Q: The target is a bacterial cytidine deaminase: MIERFEPLLEAARAVTGEFPLSPDGLSAGGVGAAILTAGGNVYTGICIDVSCGIGFCAEHAAIAEMLKHRETQIVAVVAVCEEGVLPPCGRCREFMMQIDRRNADAEVMVAEDTVVKLGSLLPFYWNG

The starting nanobody, numbered sequentially along its chain, is: QVKLQESGGGLVQPGGSLRLSCASSVPISDLNVMGWYRQAPGKQRELVAGIFRNGYTVYADSVKGRFTISRDDAKNTVFLQMNSLTTEDTAVYYCNAYWYERGRLNDYWGQGTQVTVSS

Predicted complex (target, then binder):
Amino acid sequence: MIERFEPLLEAARAVTGEFPLSPDGLSAGGVGAAILTAGGNVYTGICIDVSCGIGFCAEHAAIAEMLKHRETQIVAVVAVCEEGVLPPCGRCREFMMQIDRRNADAEVMVAEDTVVKLGSLLPFYWNG
Amino acid sequence: QVKLQESGGGLVQPGGSLRLSCASSVPISDLNVMGWYRQAPGKQRELVAGIFRNGYTVYADSVKGRFTISRDDAKNTVFLQMNSLTTEDTAVYYCNAYWYERGRLNDYWGQGTQVTVSS
């Protein structure tokens, strides 16, 4: 257990909980995410699992809220499902890097006992 | 350097209340996250409650509805109001803060205050 991530983990867990959107197996909320910014603010989000390429990861929702408040620098991020911590998908890694180059130093929890820097998960982003 | 000093611990009967305080040597408005952790004998230290700079609060499941974290920026102090205490709440309670400075998160800990719930 990494103590410095426990508050952020609890923020992510608080929004996690899968619920149906329609009878055809579409859902939201199976993954929750929390982002701590350099400004000391926390933003959370949930995933949306729908068809036709519309859905997005919990991290995308948290990032959208962060950007709405004109913050771009992430210092820590975690996503969880019922079974535990999930590493960010490649789209989320790219998204965070494209927002602010300083996010290469953001701490990403990829497992309950493992934190790495975003730059080590995406050494070369799309235009770098 | 951030210095954190806890106060308000002590002996209390089951069902009673205590209010813990944590004074900071720097403005708490500069700190990213503040919180309370506790460690009972023979157990790992665990999160009790946290408060983020934007006022968002989190609580461990075991204390939800009984404990309230709050902050007073003018007093540079974070509080933990503990109600409906049980013997399972007996532990050393630590104040903790994170501060993002010079490109990294730094953590700071108080020395702890003992809370004993006993009849």

A: Every structure and every verdict on binding here comes from computation rather than measurement.

Q: The first round makes N32M, F52W, Y56V and Y100M in the binder. N32 hydrogen-bonds to the backbone of target T37 and A38, and F52 rests on target P7, L8, L36 and V42. Y56 covers target A11 and V42, while Y100 meets target A38, Q73 and V75. Does this variant lose affinity?

A: No, predicted affinity is preserved, and the starting design remains the baseline. The methionines make no hydrogen bonds, W52 trades target L36 for A11, and V56 only grazes target V42. A new salt bridge from binder K64 to target E10 may offset some losses.

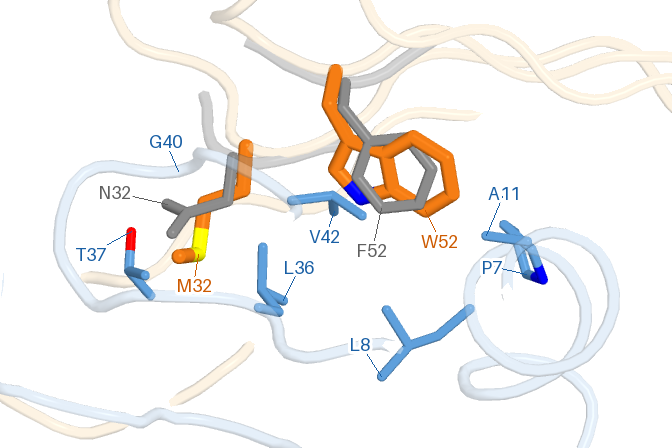
F52W and N32M, with old side chains gray, new ones orange, and target residues including P7, L8, L36 and V42 blue. In every panel, a dashed line is a polar contact in that particular model; the description keeps to bonds found in a majority of the models.

Q: Next come F52Y, N54W, Y56N and Y59R, all in CDR2. N54 lies against target N41 and bonds to the V42 backbone, while Y59 just brushes target E10. Do these substitutions reduce affinity?

A: Yes, predicted affinity falls sharply. No reliable pose emerges, so the contacts cannot show which substitution is responsible.

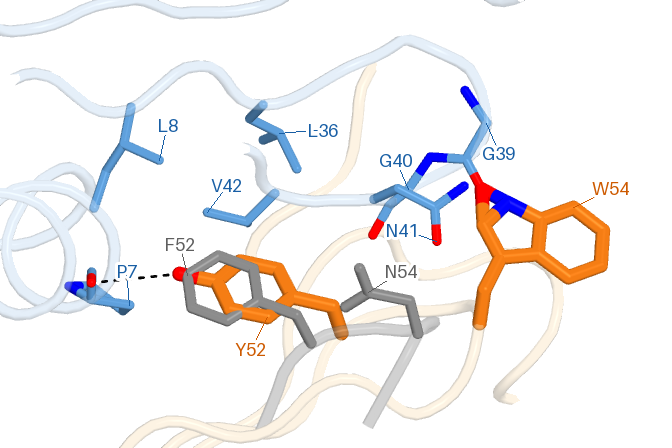
F52Y and N54W beside target P7, L8, L36, N41 and V42.

Q: R104E reverses a charge in CDR3, at a position with no lasting target contact. Is this a stronger or weaker binder than the baseline?

A: Neither, it is predicted to be about on par and is not kept. E104 also stays out of the interface, which probably explains why its charge matters little.

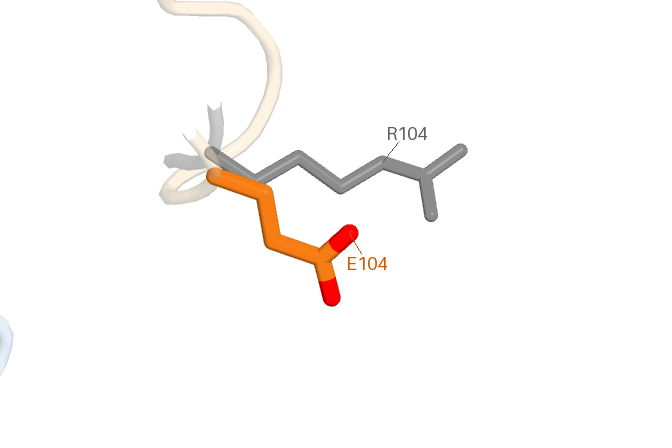
R104E, with no target residue close enough to draw.

Q: V58 in CDR2 sits against target P7, E10 and A11. Explain what V58I does to binding.

A: It leaves modelled binding essentially unchanged, so valine stays. Isoleucine touches the same three helix residues, suggesting room for an extra carbon but no reward for it.

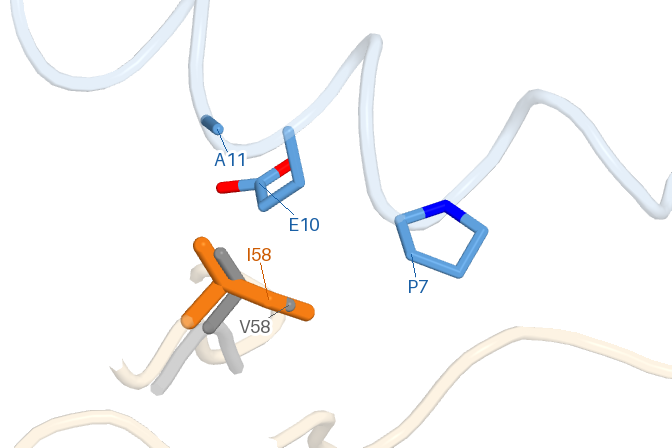
V58I against target P7, E10 and A11.

Q: Its neighbour T57 has no consistent contact with the target. Does T57A weaken or strengthen the grip?

A: Neither, the predicted grip is much the same, and the baseline stands. A57 also finds no partner. A backbone hydrogen bond appears from binder G103 to target K117, without evident benefit.

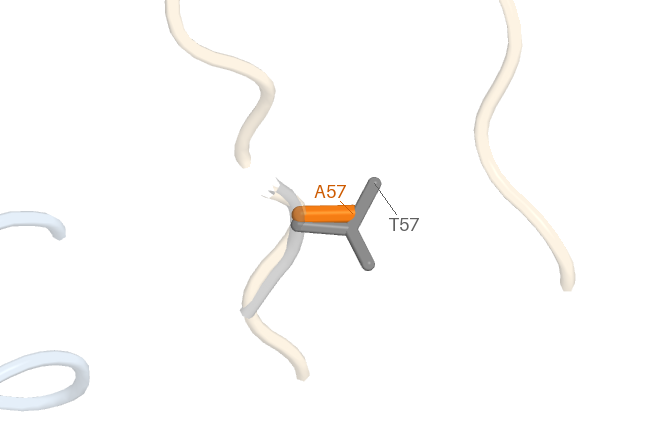
T57A, with no target residue near enough to show.

Q: Y98 in CDR3 lies against target R4 and hydrogen-bonds to its backbone. How would you describe the impact of Y98R?

A: Strongly negative, by prediction. R98 still touches target R4, but the hydrogen bond goes, as does binder V33's contact with target L36. The likely trouble is exchanging an aromatic ring for a positive charge beside another arginine.

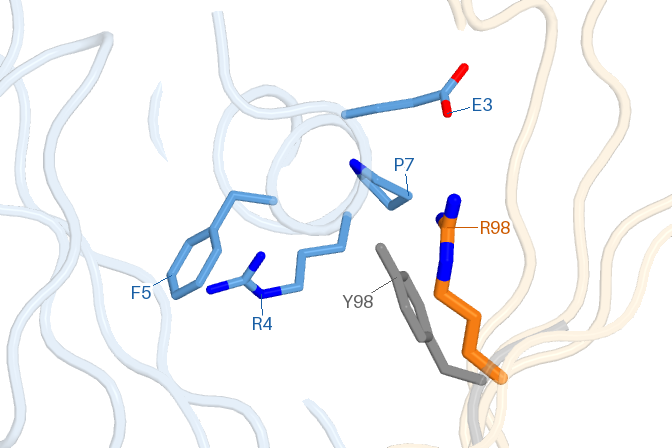
Y98R beside target E3, R4, F5 and P7.

Q: Now F52P, Y98F, Y100K and L105I come together. The three aromatics touch target residues including P7, R4 and V75, respectively, and L105 in CDR3 rests on target L36 and V75. Does the variant lose affinity?

A: Yes, the computed loss is large, and there is no dependable pose. Proline removes a well-packed ring and may distort CDR2, but this round cannot separate that from the other substitutions.

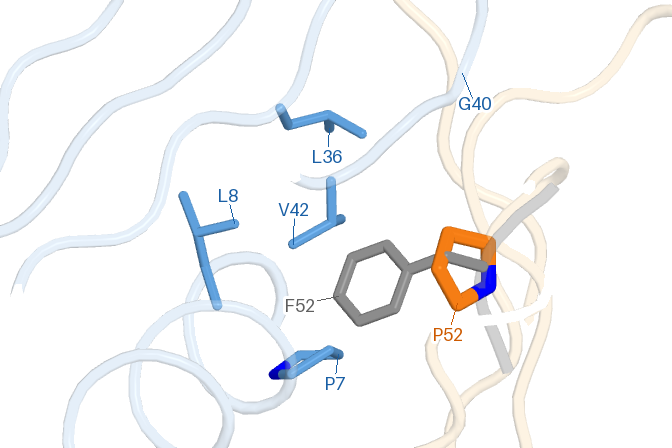
F52P near target P7, L8, L36 and V42.

Q: Y100 leans on target A38 and V75 and hydrogen-bonds to Q73. Does Y100S alone reduce affinity?

A: No, expected affinity stays about the same, and tyrosine is retained. Serine keeps only the contact with target V75, so the ring and its hydrogen bond appear dispensable.

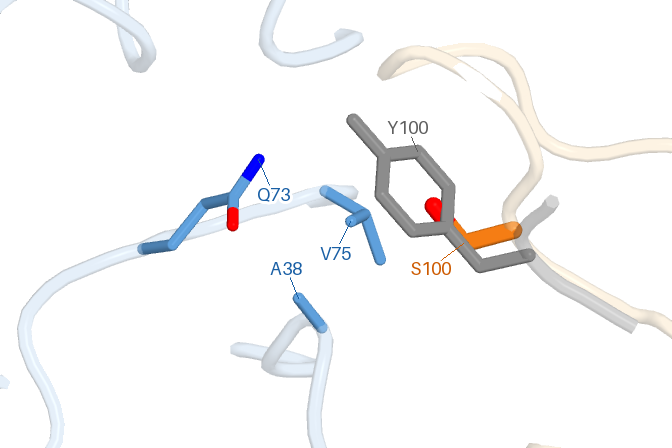
Y100S beside target A38, Q73 and V75.

Q: F52Y on its own adds a hydroxyl to the ring nestled among target P7, L8, L36 and V42. Is that variant stronger or weaker than the baseline?

A: Far weaker, in the prediction. Y52 keeps those contacts and even bonds to the backbone of target P7 and L8, but binder V33 loses target P7 and L36. Fitting a hydroxyl into this nonpolar patch probably costs more in shed water and disturbed packing than the bonds repay.

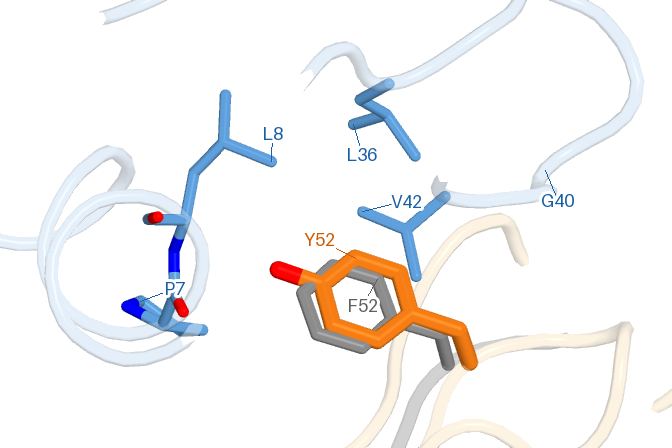
F52Y among target P7, L8, L36 and V42.

Q: Y56 in CDR2 covers target A11 and V42. Explain what Y56T does to binding.

A: Predicted binding is about unchanged, and the substitution is set aside. Threonine gives up target A11 but still reaches V42, suggesting that a large ring is unnecessary here.

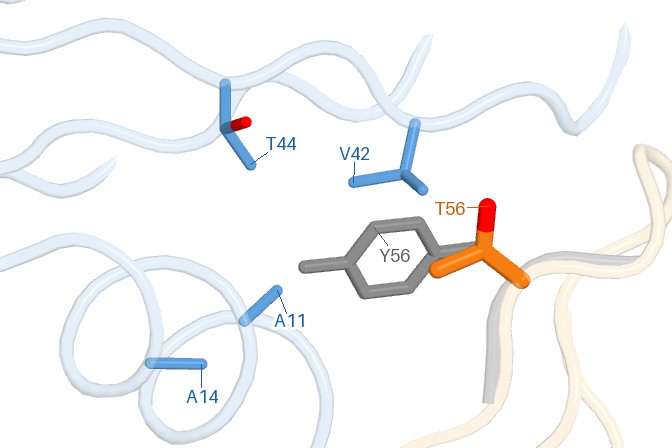
Y56T near target A11, A14, V42 and T44.

Q: V33 in CDR1 touches target P7 and L36. Does V33I weaken or strengthen the grip?

A: It strengthens the predicted grip and becomes the baseline. I33 has the same two partners, so its extra carbon plausibly fills the nonpolar space between the target's helix and strand more snugly.

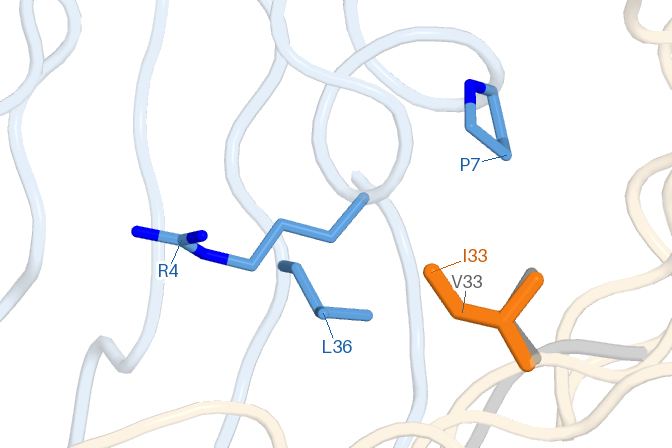
V33I beside target R4, P7 and L36.

Q: R53 in CDR2 lies over target G39 and G40, hydrogen-bonding to the backbone of each. How would you describe the impact of R53N?

A: Positive, as modelled, and it joins V33I in the baseline. N53 keeps both bonds, and a short, neutral side chain may suit this glycine turn better than a long, flexible, charged one. Contacts also shift elsewhere, with binder Y100 gaining a bond to target E107 and binder Y37 losing one to target E3, so the cause is uncertain.

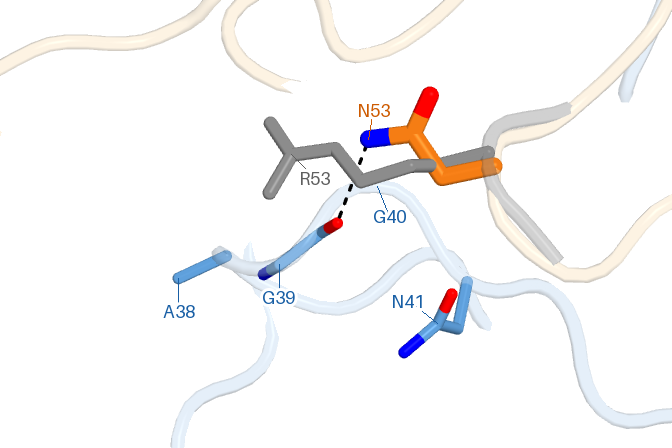
R53N beside target A38, G39, G40 and N41.

Q: The next round combines M34L, Y56I, T57A and R104E. Of these positions only Y56 steadily touches the target, now at A11, V42 and T44. Explain what the set does to binding.

A: It enhances predicted binding, and all four are carried forward. I56 touches just target V42, and the other three stay out of contact. Binder N32, Y37 and Y98 regain hydrogen bonds to the backbone of target T37, E3 and R4, respectively, while binder Y100 lets go of target E107. The binder may be seated better overall, but no single substitution can take the credit.

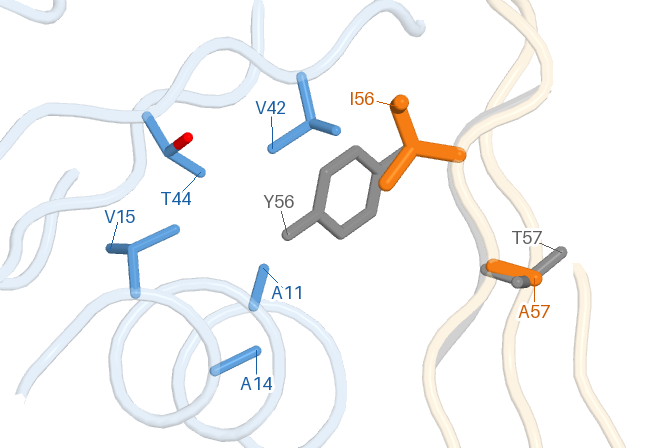
Y56I and T57A near target A11, V42 and T44.

Q: On this baseline, F52 still rests on target P7, L8, L36 and V42. Does the F52Y variant lose affinity here?

A: Yes, predicted affinity drops, and phenylalanine stays. Y52 bonds to the backbone of target L8 but no longer packs against that residue, and binder Y98 loses its bond to target R4. Again the hydroxyl seems to unsettle the surrounding fit.

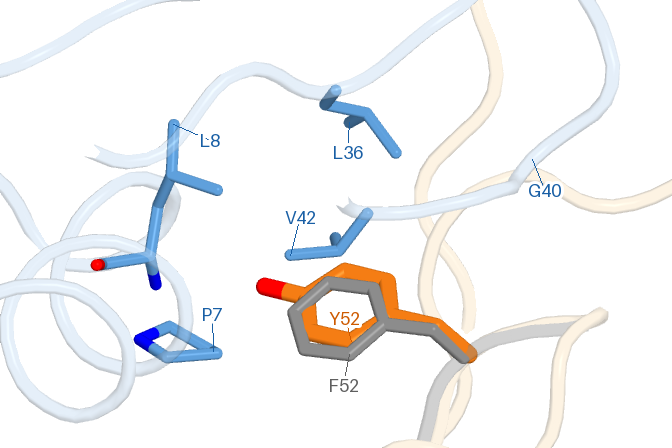
F52Y with target P7, L8, L36 and V42.

Q: Y59 in CDR2 only skims target E10. Does Y59F reduce affinity?

A: No, computed affinity is much as it was, and the baseline holds. F59 makes the same glancing contact, so this hydroxyl probably contributes little.

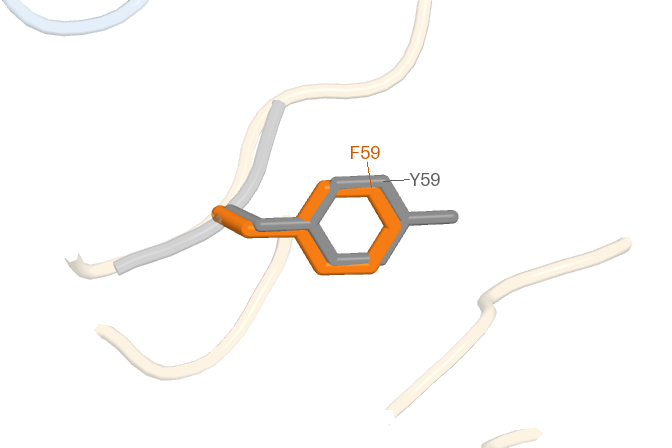
Y59F, with no target residue within drawing range.

Q: Now take I33R, N54S, Y59L and Y100R. I33 sits on target P7 and L36, N54 bonds to target N41 and V42, Y59 grazes target E10, and Y100 touches target V75. Is this variant stronger or weaker than the baseline?

A: It is predicted to be far weaker, with no trustworthy pose. Forcing arginine's charge into the nonpolar site at binder position 33 is a plausible cause, though the other substitutions may contribute.

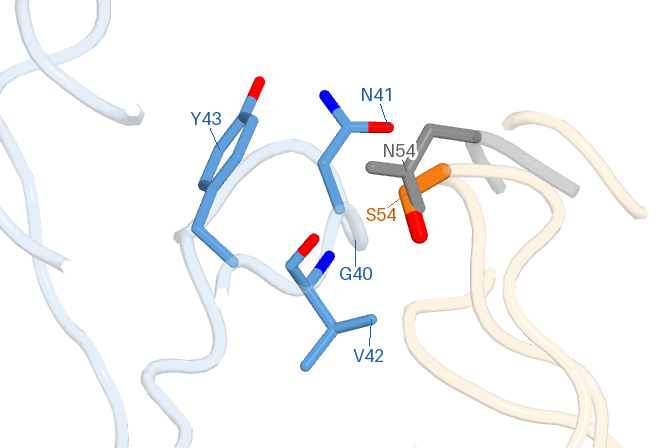
N54S, laid onto the earlier design's pose, beside target G40, N41, V42 and Y43.

Q: Which design comes out best overall?

A: The one carrying V33I, M34L, R53N, Y56I, T57A and R104E. Its interface is modelled with confidence, and it is predicted to bind far better than the start: QVKLQESGGGLVQPGGSLRLSCASSVPISDLNILGWYRQAPGKQRELVAGIFNNGIAVYADSVKGRFTISRDDAKNTVFLQMNSLTTEDTAVYYCNAYWYERGELNDYWGQGTQVTVSS

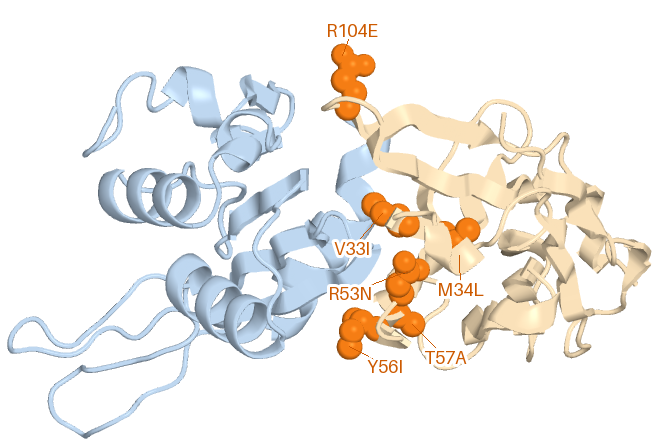
The final complex, with the target pale blue, the binder pale orange and side chains that differ from the start as orange spheres.

Q: What does this target want from a binder?

A: The predictions favor close, nonpolar packing on the target patch of P7, L8, L36 and V42, supplied by isoleucine at binder position 33 and phenylalanine at 52. Around that core, they favor tyrosine over arginine at 98, against target R4, and asparagine over arginine at 53, on the target's glycine turn.

The best design also keeps hydrogen bonds from binder N32 and N54 to the target backbone, and framework contacts from Y37, R45 and W109 to target E3, though no round isolates their value. Binder positions 56 and 100 accept smaller side chains, 58 and 59 accept conservative substitutions, and 57 and 104 make no steady contact.

The predictions argue against a hydroxyl on the ring at 52 and a positive charge at 98. Less certainly, since they appear only in combinations, proline at 52 and arginine at 33 are also best avoided. An added hydrogen bond is no guarantee of better predicted binding when it disturbs the packing around it.